Biochemist: The target is the HERC1 protein from an unclassified Symbiodinium, possibly a single domain of it. Its sequence is: MSMPVWCDKDLTIGARGTYRLNSDGTVVRDSEPSGDEDLHLKDDGTGLEEDPVKTTSIRHEGTWQALEEEGKVSVNFRTTIRTKSDGQTVSEGTNMFETLQWRGDAFED

The binder is an antibody Fv, starting from: VH: EVQLVESGGGLVKPGGSLKLSCAASGFRVRLRFLSWVRQTPEKRLEWVAMIVPIDDNAYYPDSVKGRFTISRDNAKNTLYLQMSSLRSEDTAMYYCARLNDWNALEYWGQGTLVTVSS VL: DIQMTQSPASQSASLGESVTITCLASQTIGNYLAWYQQKPGKSPQLLIYAASNLQDGVPSRFSGSGSGTKFSFKISSLQAEDFVSYYCQQVFLIPFTFGGGTKLEIK

Predicted structure:
């Protein structure tokens, strides 16, 4: 057996979303929008304004790496893909880093 | 008893180079996210570099990209910041720090002062 | 880049009072928000991570709340040693940006 138990299956980690850690070292996470991603700080700093076209789904794509005997996985999400209520998708480069703790049968939230 | 101890700061002229060291104890530098953070004379904090566990991939803000290089020596358990093409705005106290699982800087060294002046 | 707007820049208060410091992110950062304390002549120290989790060894009079774009940090029952500087930092996306800081002064 050479594959970690978390590979090549869908794993939901609380509100973070559903992860798929592939055996080739890639990872995808699908998340439910909270609504906050459609808010931006006004240019004058006086509050937030709302994007009129809402985000309906969020996908993050990146790579993962096992951290030896610590029972942890480091994740670097490099691409964020948002689907909008009008059906359009927006893809942007990001660098979002996570460390996930394995608890023998699930990742900690 | 995690400890981080920076050294190598000093006075350098604009355009010069300097290499900072951060000696770590109580953990292995290979296994953690580590960052350099600087504090300007105006007390503003600025993140300036991060190195990832294992693979040594490194990340920088645009203000220092191409001029600063973070690296580590796993055998010496030491983190480095190579700085080049230094400018007066690089004058700051430089700290090394270790990230926790939520990317917060859970341990900081005492800092080493870099002054860039003619 | 994500801007962190920290307010107020300075605050006066008396021993035993409570204070609240606010950070506003220019876009969502989830709960990837840290709060630090810095005493004069010392390095910063982590107080709160993940918006609301107390770092080990930090007194319970410190607390944090919020998610997304608006975050609050509260000190209840101010002690003499609390009249120092505080910073927030988003750690959601690089570059990891800090708020401008808040200096807490005794009346």
């Amino acid at each position: 057996m050479s594959m970690p138990v978390w590979c090549d299956k869908d794993l939901t980690i609380g509100a973070r979303g559903t992860y798929r850690l592939n055996s080739d070292g890639t990872v995808v996470r699908d998340s439910e929008p909270s609504g906050d991603e459609d808010l931006h700080l006004k240019d004058d700093g006086t509050g937030l304004e709302e994007d009129p076209v809402k985000t309906t789904s969020i996908r993050h794509e990146g790579t993962w790496q096992a951290l030896e005997e610590e029972g942890k996985v480091s994740v670097n999400f490099r691409t964020t893909i948002r689907t909008k209520s009008d059906g359009q998708t927006v893809s942007e480069g990001t660098n979002m880093f996570e460390t996930l703790q394995w608890r023998g049968d699930a990742f900690e939230d | 008893e995690v400890q981080l101890v920076e050294s190598g700061g000093g006075l350098v002229k604009p355009g010069g180079s300097l290499k900072l060291s951060c000696a770590a104890s109580g953990f292995r530098v290979r296994l953690r996210f580590l960052s350099w953070v600087r504090q300007t004379p105006e007390k503003r904090l600025e993140w300036v570099a991060m190195i990832v566990p294992i693979d040594d991939n490194a990340y920088y803000p645009d203000s220092v990209k191409g001029r600063f290089t973070i690296s580590r020596d796993n055998a010496k358990n030491t983190l480095y910041l190579q700085m080049s093409s230094l400018r007066s705005e690089d004058t700051a106290m430089y700290y090394c720090a270790r990230l926790n699982d939520w990317n917060a800087l859970e341990y900081w060294g005492q800092g080493t002062l870099v002054t860039v002046s003619s | 880049d994500i801007q962190m707007t920290q307010s107020p820049a300075s605050q006066s208060a008396s021993l035993g009072e409570s204070v609240t410091i606010t950070c506003l992110a220019s876009q969502t950062i989830g709960n990837y928000l840290a709060w630090y304390q810095q005493k004069p002549g010392k390095s910063p120290q982590l107080l709160i991570y993940a918006a609301s989790n107390l770092q080990d060894g930090v007194p319970s009079r410190f607390s944090g709340s919020g998610s997304g774009t608006k975050f609050s940090f509260k000190i209840s029952s101010l002690q003499a040693e609390d009249f120092v500087s505080y910073y927030c930092q988003q750690v959601f996306l690089i570059p990891f940006t800090f708020g401008g800081g808040t200096k807490l002064e005794i009346k």

Where does it sit?

Structural biologist: On a surface made mostly of strands, with adjoining loops and a short helical stretch. Everything I say about binding is inferred from computed structures, and nothing is measured. H: and L: mark the antibody's heavy and light chains, unprefixed residues belong to the target, and numbering runs sequentially along each chain.

Biochemist: In CDR-H2, H:Tyr59 hydrogen-bonds to Asn76 and Arg78 and rests against Phe97. True or false: H:Tyr59→Phe changes binding very little.

Structural biologist: False; predicted binding deteriorates sharply, and the antibody has no reliable placement. The hydroxyl's hydrogen bonds presumably matter in this starting interface, so the start remains the parent sequence.

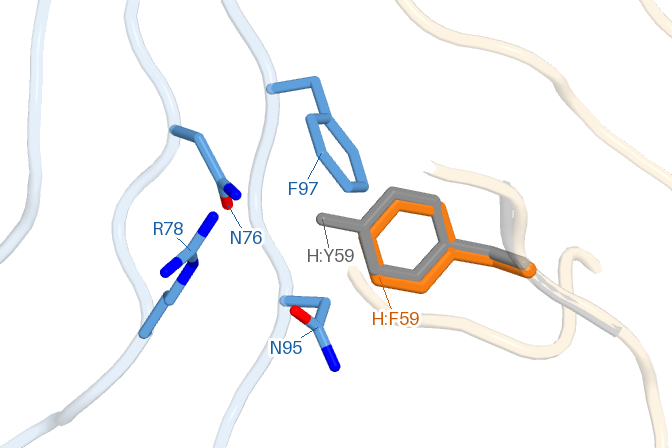
H:Tyr59→Phe, with the old side chain gray, the new one orange, and target residues Asn76, Arg78, Asn95 and Phe97 blue. Here and below, any dashes link polar atoms that lie close in one sampled model; the text counts only contacts that most of the models share.

Biochemist: L:Phe96, in CDR-L3, only grazes Phe97. Does L:Phe96→Thr do anything to binding at all?

Structural biologist: Yes, it weakens it in the prediction. Threonine makes no lasting target contact, although L:Ile94 gains a backbone hydrogen bond with Asn95. The ring may help support its own loop.

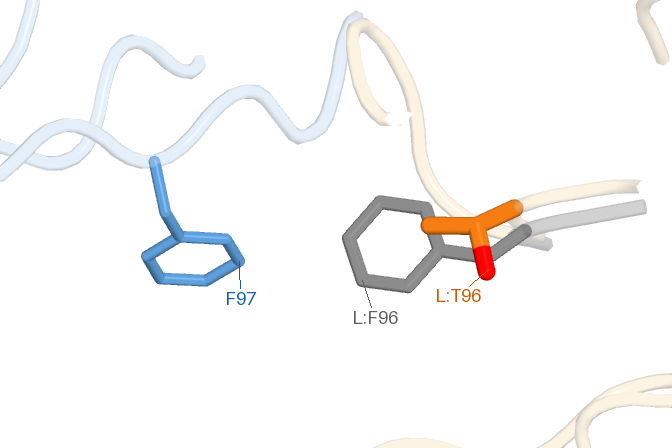
L:Phe96→Thr beside target Phe97.

Biochemist: H:Phe33, in CDR-H1, lies against Ser74 and Phe97. True or false: H:Phe33→Gly makes a weaker binder.

Structural biologist: True, it is predicted to be much weaker, with no clear binding arrangement. Glycine removes the aromatic packing and adds backbone flexibility, and either could be costly.

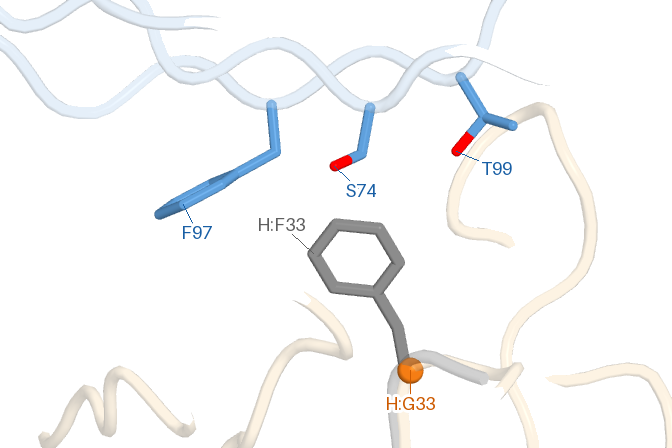
H:Phe33→Gly overlaid on the parent's pose, with target Ser74, Phe97 and Thr99.

Biochemist: L:Phe92, in CDR-L3, presses on Met96. Before I put L:Phe92→Val on the order sheet, does it hurt binding?

Structural biologist: Yes, modelled binding suffers badly, and the pose becomes uncertain. Valine is still hydrophobic, but it probably lacks the reach and broad face that a ring offers methionine.

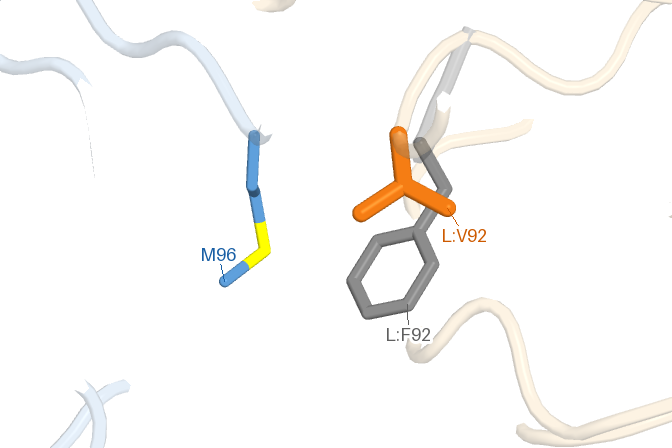
L:Phe92→Val next to target Met96.

Biochemist: H:Arg30, in CDR-H1, forms a salt bridge with Glu68. Would you expect H:Arg30→Tyr to loosen the hold?

Structural biologist: Yes, the computed hold loosens greatly, leaving no trustworthy contacts to inspect. Tyrosine cannot supply a positive charge, which this acidic stretch of the target seems to favor.

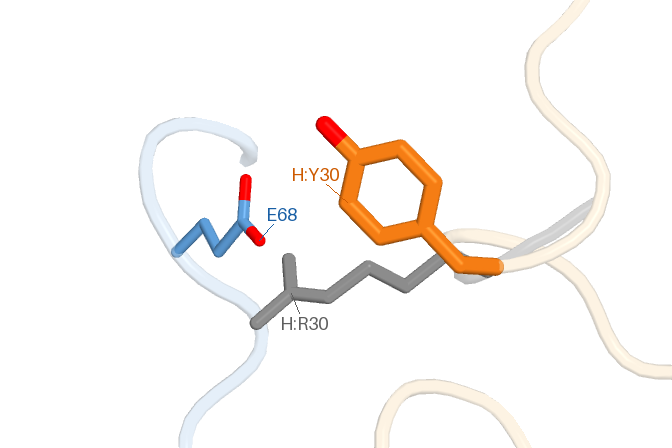
H:Arg30→Tyr superimposed on the parent's pose, near target Glu68.

Biochemist: This round pairs H:Arg28→Glu in CDR-H1 with H:Pro53→Arg in CDR-H2. H:Arg28 has no regular target partner, while H:Pro53 touches Leu67 and hydrogen-bonds through its backbone to Gln65. True or false: the pair changes binding very little.

Structural biologist: False; predicted binding falls steeply, and no dependable pose emerges. Replacing a compact, rigid proline could disturb the loop, and the glutamate adds negative charge to a loop facing acidic residues. I cannot separate the two effects.

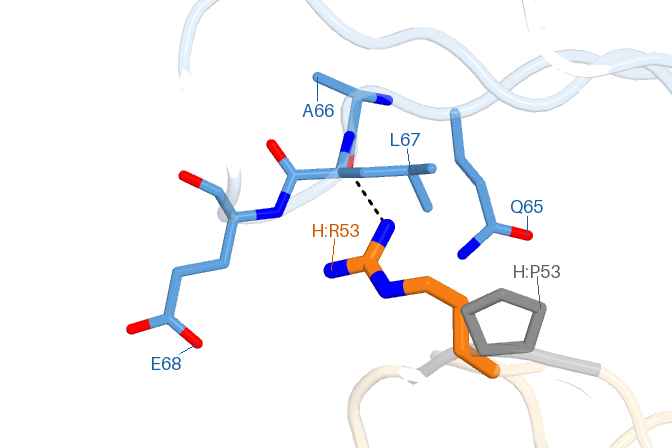
H:Pro53→Arg with target Gln65, Ala66, Leu67 and Glu68.

Biochemist: In CDR-L3, L:Leu93 contacts the target's Thr94 and Met96, and L:Ile94 contacts Asn95 and Phe97. Do L:Leu93→Ser and L:Ile94→Phe together do anything to binding?

Structural biologist: Yes, they weaken it severely in the model, and the docking is unresolved. Serine may offer too little surface, phenylalanine may be too bulky, or both.

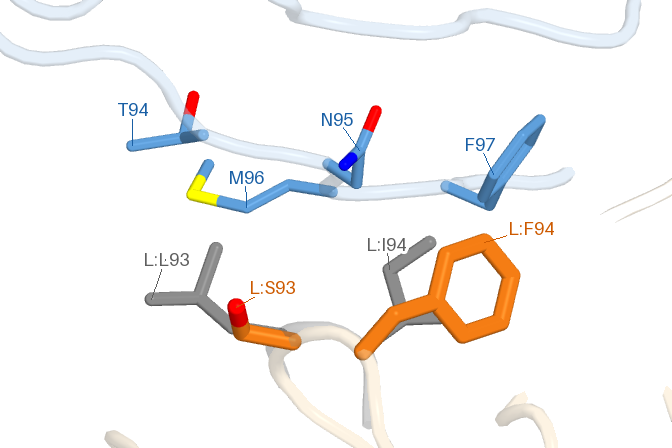
L:Leu93→Ser and L:Ile94→Phe along target Thr94, Asn95, Met96 and Phe97.

Biochemist: Back to H:Tyr59 and its partners Asn76, Arg78 and Phe97. True or false: H:Tyr59→Arg makes a weaker binder.

Structural biologist: True, far weaker by prediction, and without a credible pose. The likely costs are losing the tyrosine's contacts and putting a positive charge near Arg78.

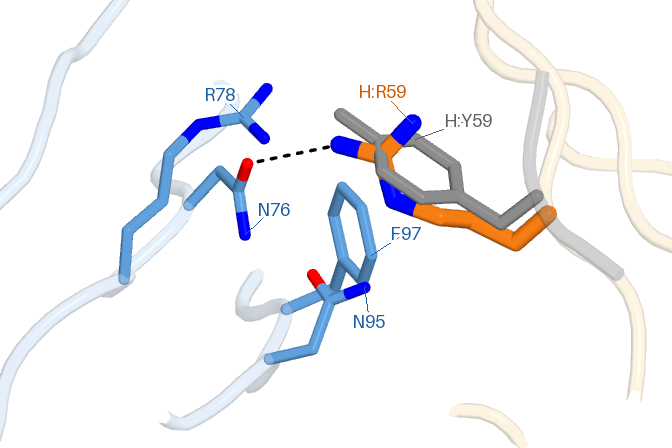
H:Tyr59→Arg among target Asn76, Arg78, Asn95 and Phe97.

Biochemist: H:Arg30 pairs with Glu68, and L:Tyr32 in CDR-L1 brushes Arg16, Phe97 and Glu98. Before I order H:Arg30→Ser with L:Tyr32→Trp, do they hurt binding?

Structural biologist: Yes, predicted binding suffers heavily, and the complex is poorly defined. The missing salt bridge is one suspect and the larger ring another; this round cannot distinguish them.

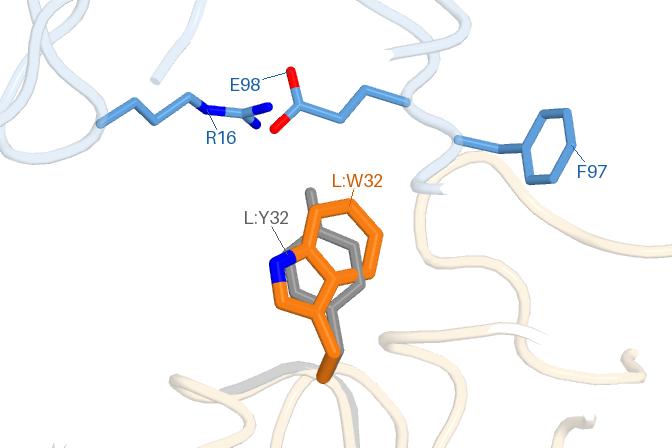
L:Tyr32→Trp laid onto the parent's pose, with target Arg16, Phe97 and Glu98.

Biochemist: Would you expect H:Arg30→Ser alone, at that same Glu68 contact, to loosen the hold?

Structural biologist: Yes, the modelled hold loosens drastically, again with no settled placement. Both a large and a small neutral replacement fail, which points to the charge. This mutation could also account for the previous round, so L:Tyr32→Trp remains unjudged. The parent sequence is still the starting one.

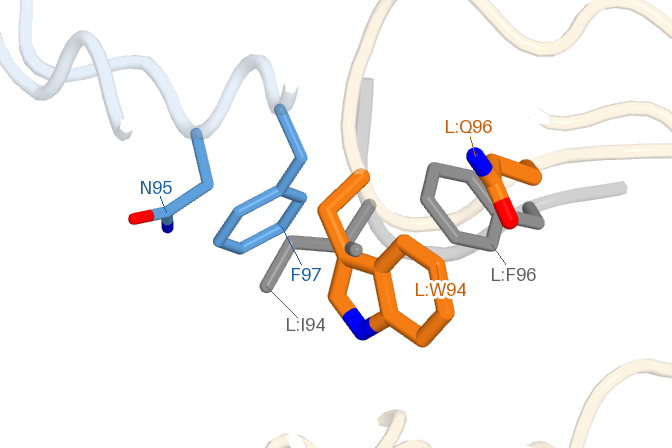
L:Ile94→Trp and L:Phe96→Gln beside target Asn95 and Phe97.

Biochemist: In listed order, another round falls between those two serine rounds: L:Ile94→Trp with L:Phe96→Gln. L:Ile94 rests on Asn95 and Phe97, and L:Phe96 skims Phe97. True or false: this pair changes binding very little.

Structural biologist: False; computed binding deteriorates greatly, with no reliable pose. Tryptophan may crowd the site, or glutamine may remove support from the loop. Like H:Arg30→Ser, which follows it, the pair is not kept.

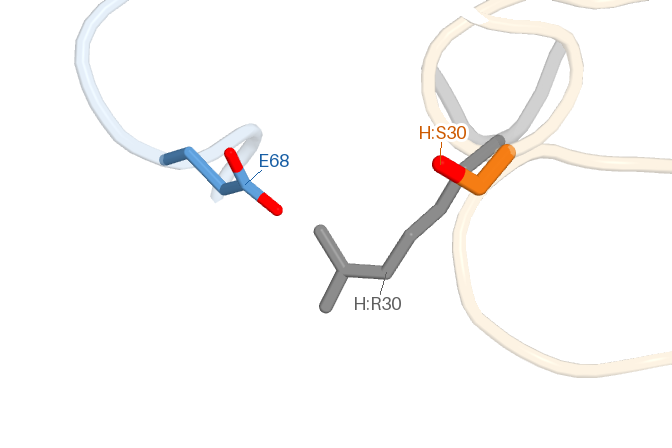
H:Arg30→Ser overlaid on the parent's pose, near target Glu68.

Biochemist: H:Leu31, in CDR-H1, lies against Glu68 and Glu70, and L:Ile94 against Asn95 and Phe97. Do H:Leu31→Asn and L:Ile94→Thr do anything to binding?

Structural biologist: Yes, they strengthen predicted binding, and both enter the parent sequence. H:Asn31 hydrogen-bonds to Glu69 and Glu70 and still leans on Glu70. L:Thr94 keeps both packing partners and adds a backbone-to-backbone hydrogen bond with Asn95. An amide plausibly suits the acidic patch better than leucine, and the smaller threonine may let the backbones approach, but neither can take sole credit.

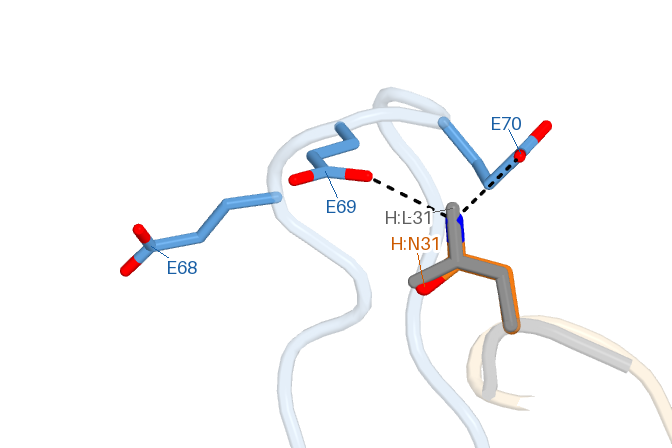
H:Leu31→Asn facing target Glu68, Glu69 and Glu70.

Biochemist: In CDR-H2, H:Asn57 just reaches Arg78, while H:Tyr59 now hydrogen-bonds to Asn76 and touches Asn95 and Phe97. True or false: H:Asn57→Glu with H:Tyr59→Phe makes a weaker binder.

Structural biologist: False, it is predicted to be stronger, and both mutations carry forward. H:Glu57 forms a salt bridge with Arg78, H:Phe59 stays against Asn95 and Phe97, and H:Phe33 regains contact with Ser74. H:Tyr59→Phe alone is very damaging in the starting sequence, so the salt bridge may make the hydroxyl dispensable. The two mutations already adopted could also contribute.

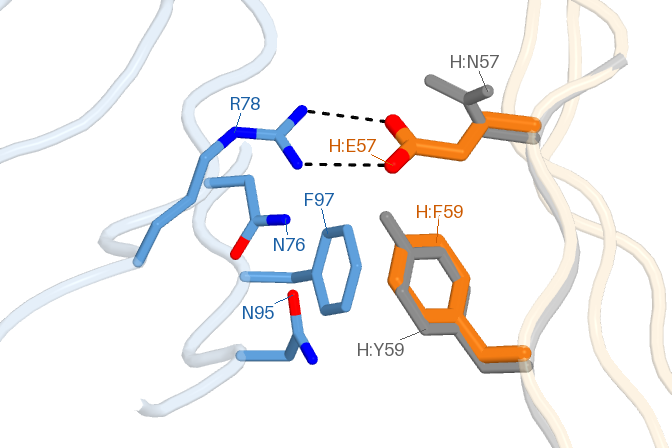
H:Asn57→Glu and H:Tyr59→Phe with target Asn76, Arg78, Asn95 and Phe97.

Biochemist: L:Thr94 has its backbone bond to Asn95 and sits against Asn95 and Phe97. Before I order L:Thr94→Arg, does it hurt binding?

Structural biologist: Yes, modelled binding suffers greatly, so threonine stays. Arginine keeps the backbone bond and adds another hydrogen bond to Asn95, and L:Tyr32 gains one to Glu98. However, the arginine no longer touches Phe97. H:Asn31 also loses its bond to Glu70, H:Phe59 its contact with Asn95, and H:Asp101 its packing against Lys72. The long side chain seems to shift the wider interface at a cost that outweighs the new bonds.

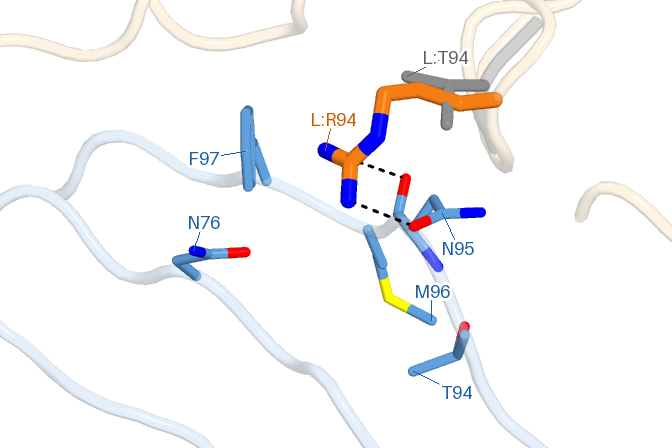
L:Thr94→Arg near target Asn76, Asn95, Met96 and Phe97.

Biochemist: L:Leu93 now rests on Met96. Would you expect L:Leu93→Gln to loosen the hold?

Structural biologist: No, the predicted hold tightens, and glutamine joins the parent sequence. It lies against Met96 as leucine does, so the contacts do not explain the gain.

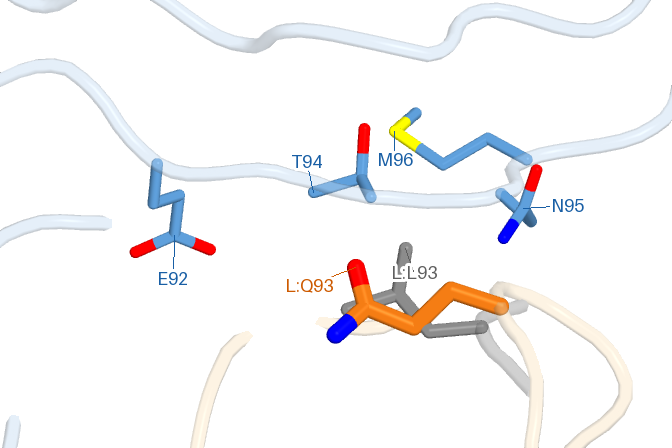
L:Leu93→Gln with target Glu92, Thr94, Asn95 and Met96.

Biochemist: L:Thr28, in CDR-L1, contacts Asp36 and Glu37, and L:Phe96 still grazes Phe97. True or false: L:Thr28→Ile with L:Phe96→Leu changes binding very little.

Structural biologist: False; computed binding deteriorates, and neither is kept. L:Ile28 touches only Asp36, L:Leu96 has no consistent target contact, and L:Leu24 loses Leu48, although L:Tyr32 gains a hydrogen bond to Glu98. Isoleucine may suit the acidic loop poorly, but every variant lacking the L:Phe96 ring fares worse, so either mutation could be responsible.

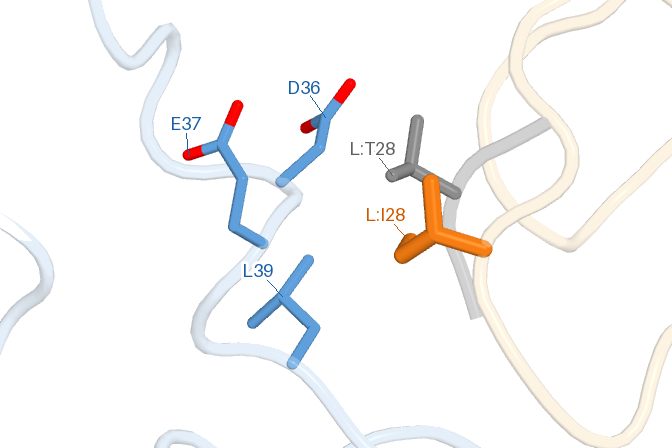
L:Thr28→Ile beside target Asp36, Glu37 and Leu39.

Biochemist: Returning to L:Thr94, against Asn95 and Phe97, does L:Thr94→Val do anything to binding at all?

Structural biologist: Not really; the prediction is about neutral, and threonine stays. Valine has a similar shape and preserves both the packing and the backbone bond, which suggests that size matters more here than the hydroxyl.

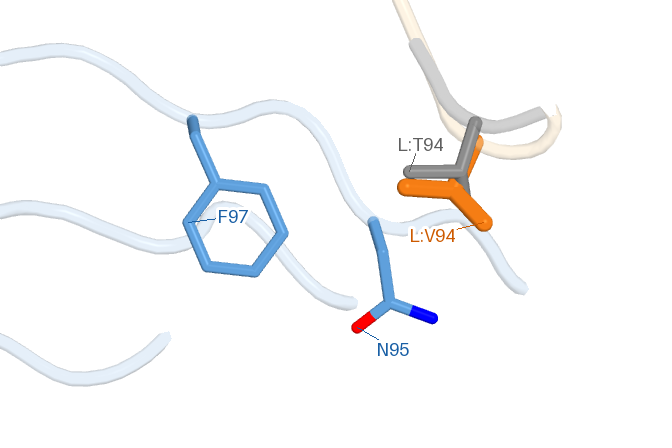
L:Thr94→Val against target Asn95 and Phe97.

Biochemist: Which design comes out best overall?

Structural biologist: The one carrying H:Leu31→Asn, H:Asn57→Glu, H:Tyr59→Phe, L:Leu93→Gln and L:Ile94→Thr. It is predicted to bind far better than the start, with a confidently modelled interface. Its sequence is: VH: EVQLVESGGGLVKPGGSLKLSCAASGFRVRNRFLSWVRQTPEKRLEWVAMIVPIDDEAFYPDSVKGRFTISRDNAKNTLYLQMSSLRSEDTAMYYCARLNDWNALEYWGQGTLVTVSS VL: DIQMTQSPASQSASLGESVTITCLASQTIGNYLAWYQQKPGKSPQLLIYAASNLQDGVPSRFSGSGSGTKFSFKISSLQAEDFVSYYCQQVFQTPFTFGGGTKLEIK

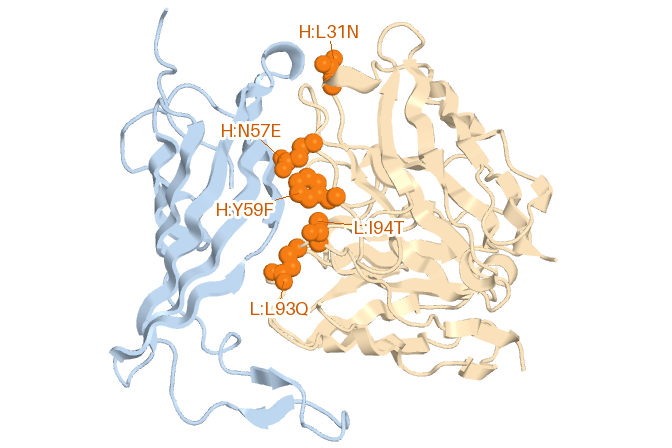
The whole final complex, with the target pale blue, the binder pale orange, and side chains that differ from the start as orange spheres.

Biochemist: So what does this target want from a binder?

Structural biologist: The predictions favor a hydrophobic center around Met96 and Phe97. That means rings at H:Phe33, H:Phe59 and L:Phe92, with the untested H:Met50 and H:Val52 also meeting Phe97. L:Phe96 seems worth keeping despite its light contact. Nearby, they favor glutamine at L:93 and a small branched residue, threonine or valine, at L:94, where the backbone bonds to Asn95.

Around that center, they favor complementary polar groups: H:Arg30 and H:Asn31 toward the acidic stretch from Glu68 to Glu70, and H:Glu57 opposite Arg78. The evidence for H:Arg30 comes from the starting interface, since its salt bridge is not among the final contacts. H:Asp101 pairs with Lys72, though no mutation tests it.

They disfavor shrinking the central rings, neutralizing H:Arg30, and placing arginine at H:59 or L:94. Removing the H:Tyr59 hydroxyl is supported only in the background that includes H:Glu57.